The target was a DUF86 domain-containing protein from Cyanobacteriota.

Target sequence: MTDADRERIGKKLIGMSRRLSRLFTYQQLTFEEYLQDEDRQASIERYMEIVIQAAIDINKMLIKHVENIDLERLTNTEVFTLAGELGFISSELATQLALSAGFRNVLAHVYDDIDPEIAYRALQLSVMQYPQYIQQIQTYLNLLEDDE

Starting binder sequence: SSEIEEKVLKLLVELVNLFMKNPLEKEDYKEVYSIVIIFLIYPDDEEILERLYKEVKEHFEEVKEKVKNR

This is the structural model for those sequences.
């Protein structure tokens, strides 16, 4: 894997970490507090979308270096599942993210209509899941350097 | 993980894959997304998982019928 590709992935991990720090402050909200501020709800959804897309992009960059696959044929769900199969992240985390993140782009037009309790719970899940994703990607990248 | 959790997970992954390969109505995506989130929140609640299994199974059959008729 080239130094340029490592740098691109590193920048995406930093950007994800920054957005997750903001989402973590919102984790402290009760559901009632979450409901009271629609601008905050919109900001949360935007940050989650950015984090999810960065993870998809990282997965695709890593898959391209390991497999000769037409990435355009993969759904976002398959991108996460394959990341687990290829060992970038654990199989358990890969399955969870394939389920929770795979729909995200398709939901963009209807997300306002999702049950607010479901949206609130998805925030709580994301704050727990994506730090693990970042840690596991960083661990994978460190193993690649050691193998040369 | 319990036997029912594994059954729900397997069927849900198949349903999600079917949805992603066959663009269906937006309301169907919202319903399945809600089921996914509930499953991920309550992976140890067997009563909830039994209800989810029935819902996922019904949605899977409905989606298969919509795809067949396209």
């Amino acid at each position: 894997m080239t130094d340029a590709d490592r740098e691109r992935i590193g920048k995406k991990l930093i950007g994800m970490s920054r957005r997750l720090s903001r989402l973590f402050t919102y984790q402290q909200l009760t559901f009632e507090e979450y409901l009271q501020d629609e601008d905050r709800q919109a900001s949360i959804e935007r940050y989650m979308e950015i984090v999810i897309q960065a993870a998809i992009d990282i997965n695709k960059m890593l898959i391209k270096h390991v497999e000769n696959i037409d990435l355009e044929r993969l759904t976002n769900t398959e991108v996460f599942t394959l990341a687990g199969e290829l060992g970038f992240i654990s199989s358990e985390l890969a399955t969870q993210l394939a389920l929770s993140a795979g729909f995200r782009n398709v939901l963009a037009h209807v997300y306002d209509d999702i049950d607010p309790e479901i949206a609130y719970r998805a925030l709580q899940l994301s704050v727990m899941q994506y730090p693990q994703y970042i840690q596991q990607i960083q661990t994978y990248l460190n193993l690649l350097e050691d193998d040369e | 993980s319990s036997e029912i959790e594994e059954k729900v997970l397997k069927l849900l992954v198949e349903l999600v894959n079917l949805f992603m390969k066959n663009p269906l109505e937006k309301e169907d995506y919202k319903e399945v997304y809600s089921i996914v989130i509930i499953f991920l929140i309550y992976p140890d609640d067997e009563e909830i998982l039994e209800r989810l299994y029935k819902e996922v199974k019904e949605h899977f059959e409905e989606v298969k019928e919509k795809v067949k008729n396209r």

All structures and binding effects described here were computed, and none was measured.

## Trial 1: K21Y

The binder substitution K21Y left predicted affinity about level with that of the starting design, which served as the first reference. In the binder's first helix, K21 had formed a salt bridge with target E78, whereas the uncharged tyrosine only grazed that residue. Some packing elsewhere also disappeared, including binder M20 against target F103. The salt bridge apparently counted for little in this arrangement, and the reference stayed as it was.

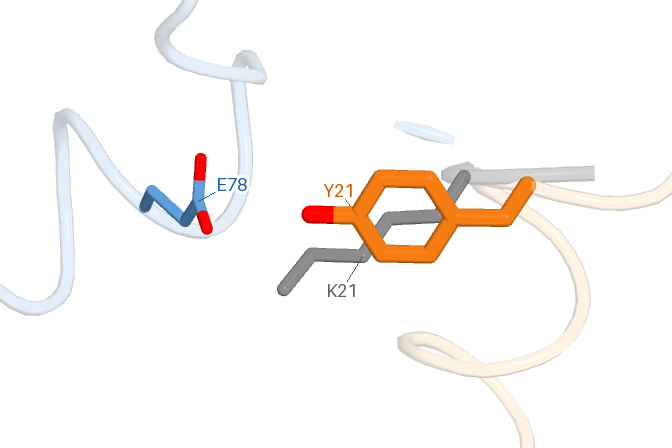
K21Y beside target E78, with the old side chain in gray, the new one in orange and the target residue in blue. The close-ups each come from a single predicted structure, whose polar contacts are dashed; the text follows the consensus of the predictions, so the two can differ.

## Trial 2: N17Y

The predicted effect of N17Y was neutral, and it was not kept. Binder N17, also in the first helix, had only brushed target T77, and the tyrosine made similarly faint contact with target T81. A position so loosely engaged probably had little to lose.

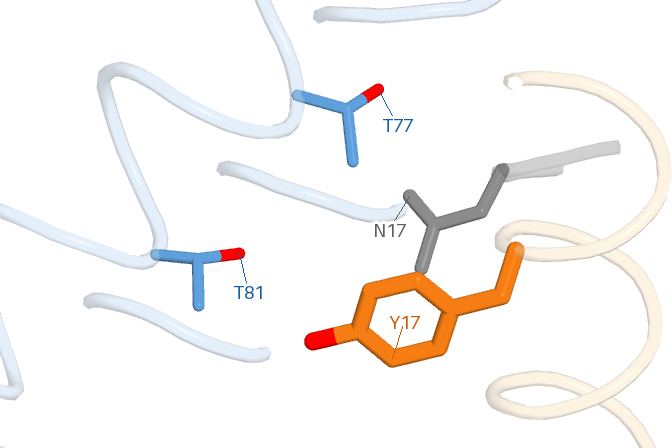
N17Y with target T77 and T81.

## Trial 3: K30H

With K30H, the binder was inferior to the reference by the score. K30, in its second helix, had rested against target V110 and formed a salt bridge with target D113. Histidine is shorter and mostly uncharged, so it may have been unable to maintain that pairing. The variant could not be placed reliably on the target, however, which left this explanation uncertain. Lysine was retained.

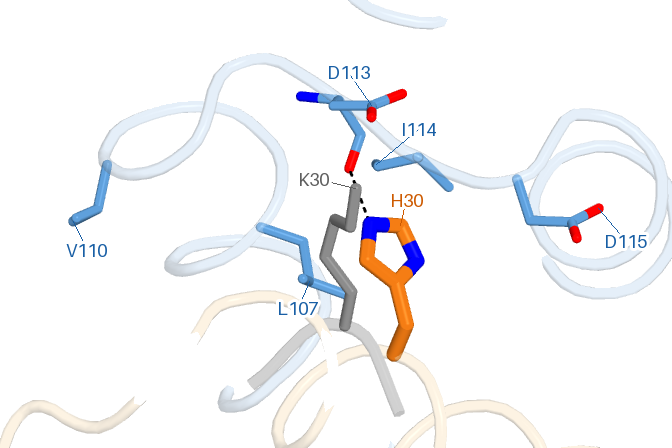
K30H with target L107, V110, D113, I114 and D115.

## Trial 4: I37K

I37K made the design far more likely to bind, by the model, and this variant became the reference. The isoleucine, in the binder's second helix, had packed against target I118, R121, A122 and L125. Lysine kept the contact with I118 and formed salt bridges with target D115 and E117. Its chemistry plausibly suited this site, since its hydrocarbon stem can lie against a nonpolar residue while its positive tip reaches nearby carboxylates.

The binder also shifted on the target. Its L9 gained contact with target Q96 and L99, and its V13 with target T95, while its V16 and M20 left target F103. The benefit may therefore have come from the new placement as well as the salt bridges.

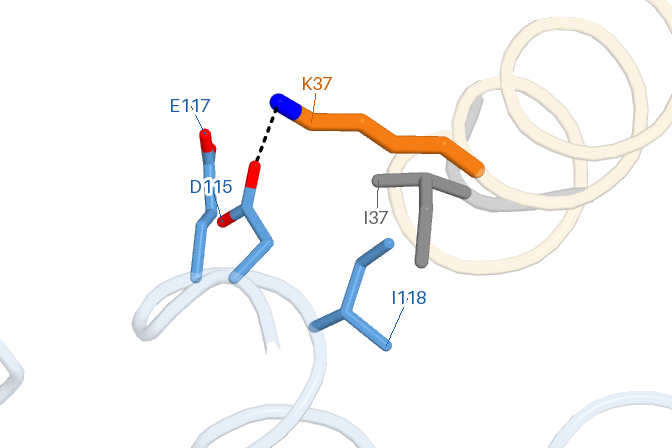
I37K with target D115, E117 and I118, the old binder superimposed on the new pose.

## Trial 5: K21V

Predicted affinity was lower with K21V than for the reference, which now carried I37K. In the shifted arrangement, binder K21 lay against target T75 besides pairing with target E78. The short, neutral valine scarcely reached either, and was discarded. Losing the salt bridge to tyrosine had been harmless in trial 1, so either the shift had made this lysine more important or valine was a poorer replacement.

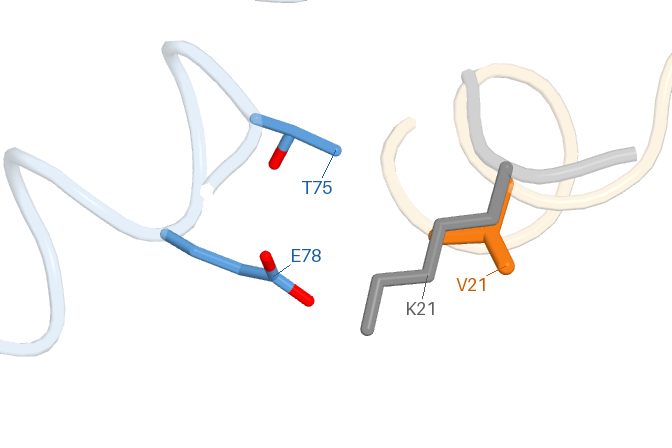
K21V near target T75 and E78.

## Trial 6: V36R

By the score, V36R was on a par with the reference, so it was not adopted. Both valine and arginine at this second-helix position packed against target L99 and F103, suggesting that the arginine's aliphatic stem could stand in for a small hydrophobic group. Changes elsewhere may have balanced out: binder N17 gained a hydrogen bond to target T77, for example, while binder Y33 lost its bond to target D115.

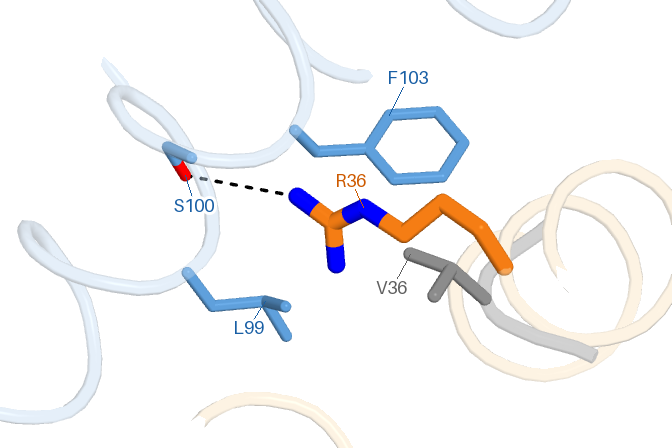
V36R with target L99, S100 and F103.

## Trial 7: I41L

I41L made no appreciable difference to predicted affinity. Binder I41, further along the second helix, had leaned on target E117, and leucine did the same. The two side chains share their size and nonpolar character, and the position seemed indifferent to where the chain branched. The reference kept isoleucine.

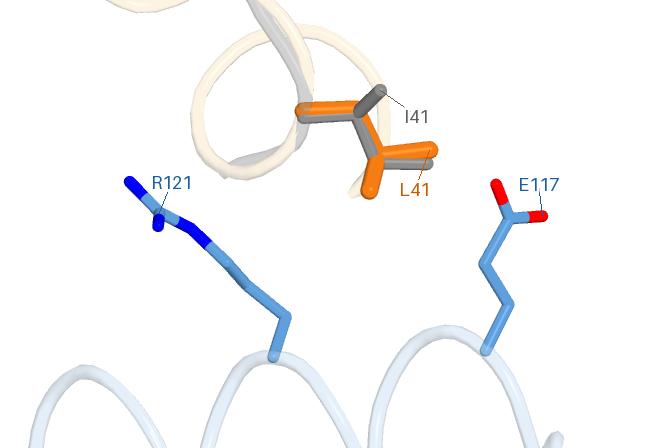
I41L beside target E117 and R121.

## Trial 8: N17Y

N17Y, made this time on the reference carrying I37K, had a strongly negative predicted effect and was dropped. Binder N17 now hydrogen-bonded to target T75 and E78 and packed against T77 and E78. Tyrosine preserved the interactions with E78 but gave up those with T75 and T77. A new hydrogen bond from binder K21 to the backbone of target R73 evidently did not compensate.

The same substitution had been neutral in trial 2, when the asparagine hardly met the target. The likely lesson was that a position's tolerance depends on how the binder sits, and needs testing again after a shift.

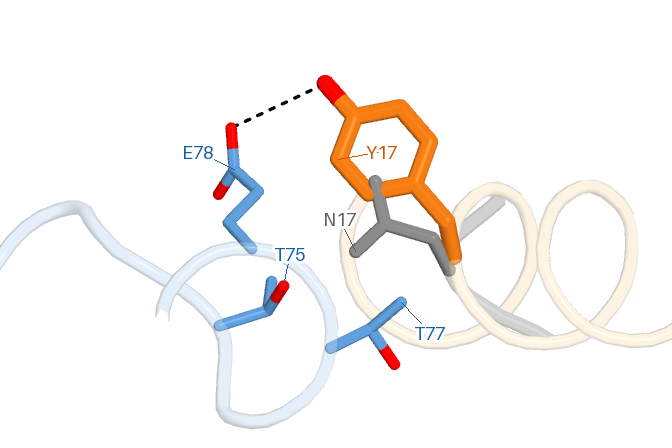
N17Y with target T75, T77 and E78.

## Trial 9: V13I

The V13I variant was far inferior by the score, and valine stayed. In the binder's first helix, V13 had nestled against target T95, A98 and L99. Isoleucine kept these neighbours and also reached target T77, so the contacts alone did not explain the loss. One possibility was that valine already filled the available space and an extra carbon crowded it.

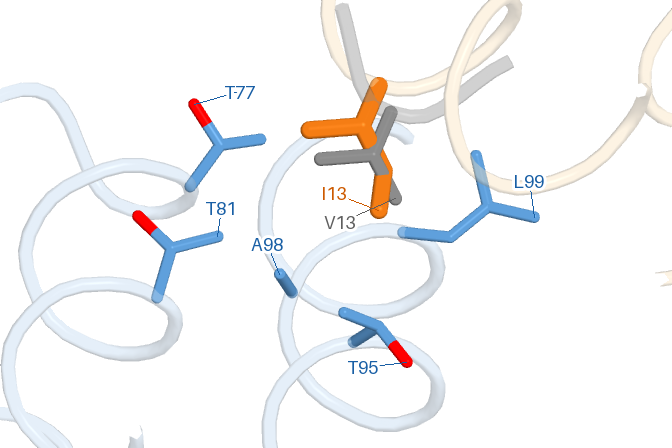
V13I among target T77, T81, T95, A98 and L99.

## Trial 10: Y33K

Y33K gave higher predicted affinity and joined I37K in the reference. The tyrosine, in the binder's second helix, had packed against target F103, L107, Y111, D115 and I118, with a hydrogen bond to D115. Lysine touched the same residues and replaced the hydrogen bond with a salt bridge. The gain plausibly came from bringing more positive charge to this acidic patch while preserving the nonpolar packing around it.

Other contacts adjusted too. Binder S1 gained a hydrogen bond to target E92, and binder V16 and F19 met target F103 and V106, respectively. Among the losses, binder V36 parted from target L99.

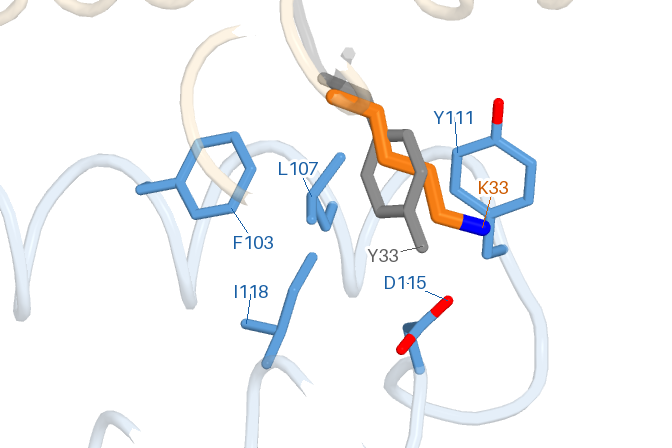
Y33K with target F103, L107, Y111, D115 and I118.

## Trial 11: V13L

By the model, V13L left the design much less likely to bind, and it was set aside. Like isoleucine, leucine added target T77 to the existing contacts with T95, A98 and L99. Nearby, binder N17 traded its packing against target T77 for a hydrogen bond, and binder M20 lost contact with target G102. Since two differently branched residues had both fared badly, size seemed the likeliest constraint at position 13.

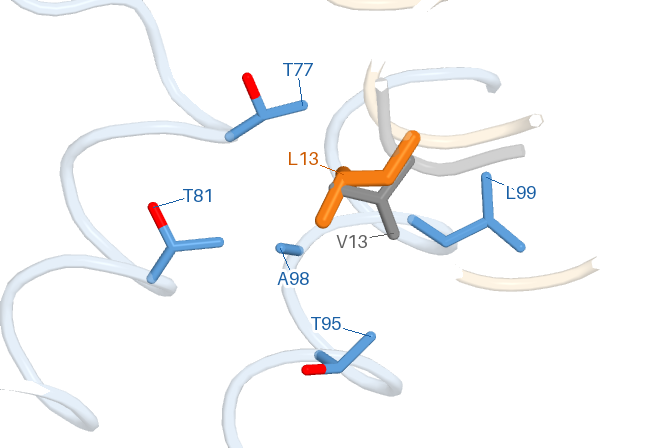
V13L among target T77, T81, T95, A98 and L99.

## Trial 12: I41N

Predicted affinity was far lower with I41N, so the reference was unchanged. Where the binder's isoleucine had packed against target E117, asparagine formed hydrogen bonds with target E117 and R121. Such bonds need not be a net gain, because polar groups give up bonds to water in making them. Together with the neutral result for leucine, this suggested that position 41 needed nonpolar bulk, although asparagine's weak preference for helices may also have mattered.

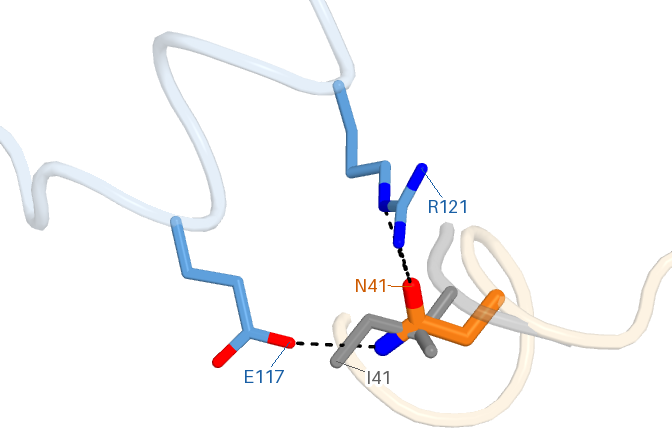
I41N beside target E117 and R121.

## Trial 13: N17H

N17H proved far inferior to the reference by the score and was not carried forward. Histidine kept the asparagine's hydrogen bond to target T75 and added one to target T77, but no longer bonded to target E78. Tyrosine in trial 8 had kept the E78 bond and lost the T75 bond. The compact amide of asparagine thus appeared able to bridge these residues in a way that neither ring could.

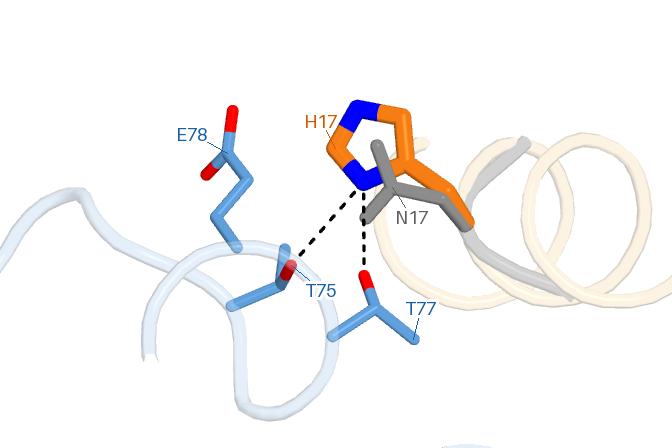
N17H with target T75, T77 and E78.

## Trial 14: K26E

For K26E, the predicted effect was negative, and lysine remained. Binder K26, early in the second helix, had lain against target V110 and Y111, whereas glutamate found no lasting partner on the target. Neighbouring contacts were reshuffled, with binder Y29 leaving target V110 and meeting H109. Lost packing probably contributed, and a negative charge may also have been unwelcome near the target's acidic stretch around D113.

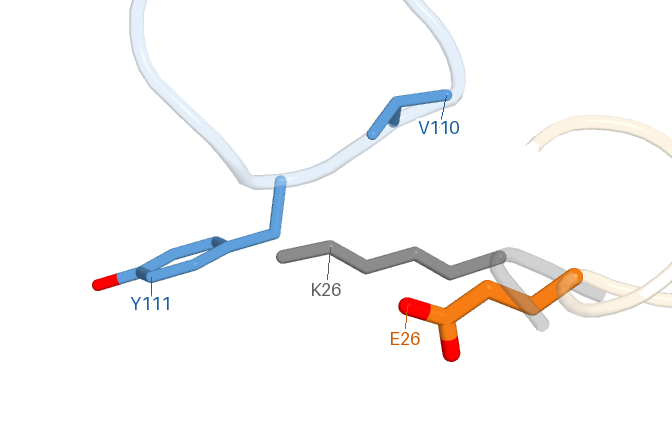
K26E near target V110 and Y111.

## Trial 15: V36W

A binder carrying V36W was less likely to bind, by the model, and did not replace the reference. Its valine had touched only target F103, while tryptophan also reached target L99, S100 and I118. At the same time, binder S1, L9 and V13 lost their respective contacts with target E92, Q96 and T95. Flexible arginine had been tolerated here earlier, so the trouble may have been the broad, rigid ring pushing part of the first helix away.

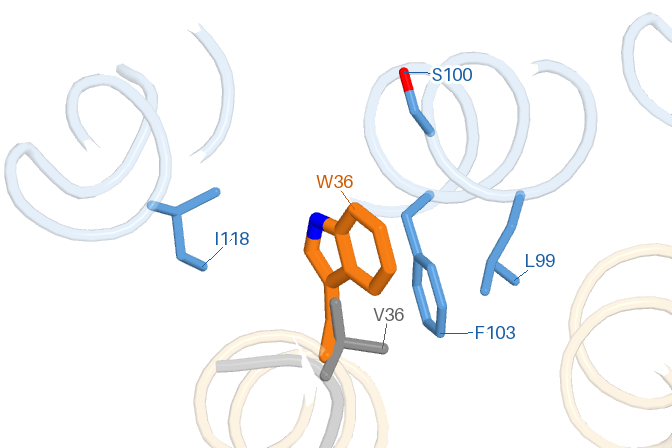
V36W with target L99, S100, F103 and I118.

## Trial 16: M20E

M20E was superior by the score and entered the reference alongside Y33K and I37K. The methionine, in the binder's first helix, had packed against target T75, N76, G102, N105 and V106. Glutamate preserved most of that packing and added hydrogen bonds to the backbone of target N76 and T77, as well as to the side chains of T77 and N105. Elsewhere, binder K33 lost contact with target F103.

Backbone amides, a threonine hydroxyl and an asparagine amide are all hydrogen-bond donors. A carboxylate can satisfy them much better than methionine can, which probably explained why a charged residue helped here without forming a salt bridge.

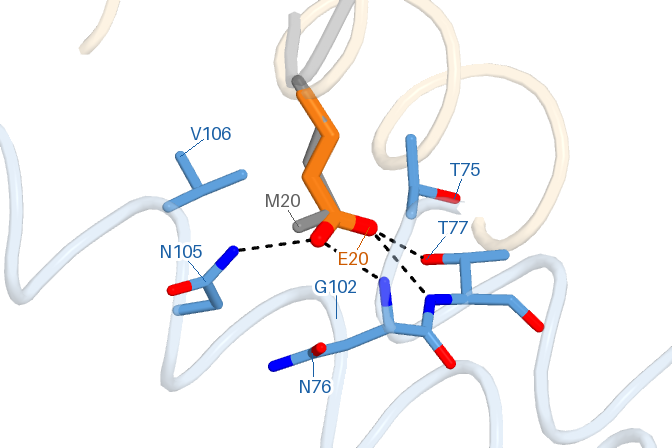
M20E with target T75, N76, T77, G102, N105 and V106.

## Trial 17: L9V

L9V had an essentially neutral predicted effect, and leucine was retained. Binder L9, in the first helix, had touched target T95, Q96 and L99, and the shorter valine no longer reached L99. Binder L40 gained contact with target I118, while binder K37 lost its salt bridge with target E117. These changes seemed either minor or mutually offsetting.

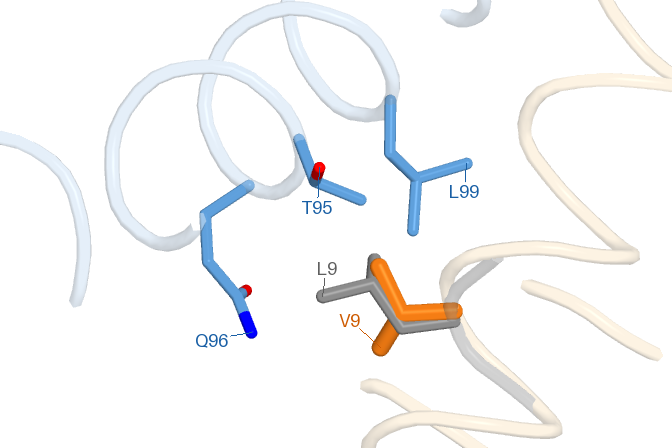
L9V beside target T95, Q96 and L99.

## The resulting design

The best design overall carried M20E/Y33K/I37K. Its predicted affinity was far higher than that of the starting design, and its interface was modelled with confidence.

Final binder sequence: SSEIEEKVLKLLVELVNLFEKNPLEKEDYKEVKSIVKIFLIYPDDEEILERLYKEVKEHFEEVKEKVKNR

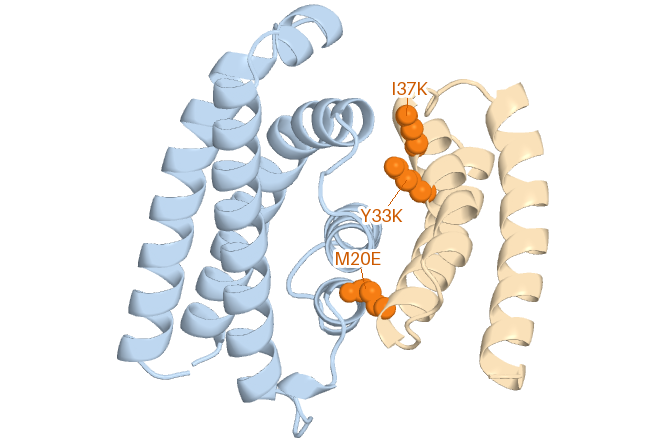
The whole final complex, with the target in pale blue, the binder in pale orange and the side chains of M20E/Y33K/I37K as orange spheres.

## What the target wanted from a binder

Along the binder's second helix, the predictions favored lysines at 33 and 37, with their charges meeting the acidic patch of target D115 and E117 and their stems resting on target I118. They preferred lysine to glutamate at 26 and, in the starting arrangement, to histidine at 30. Position 41 did best with a nonpolar residue, either isoleucine or leucine. Position 36, against target F103, accepted valine or arginine.

Along the first helix, the predictions favored a polar group of residues facing target T75 to E78: asparagine at 17 to bridge T75 and E78, glutamate at 20 to accept hydrogen bonds, and lysine at 21 to pair with E78. Nonpolar binder residues at 9, 12 and 13, joined by F39 from the second helix, covered target L99, with the small valine preferred at 13.

Once the binder had shifted, the predictions argued against larger side chains at 13, rings at 17, valine at 21, an acid at 26, tryptophan at 36 and asparagine at 41. Several of these added contacts yet lowered predicted affinity, so matching the size and chemistry of each site appeared to matter more than touching more of the target.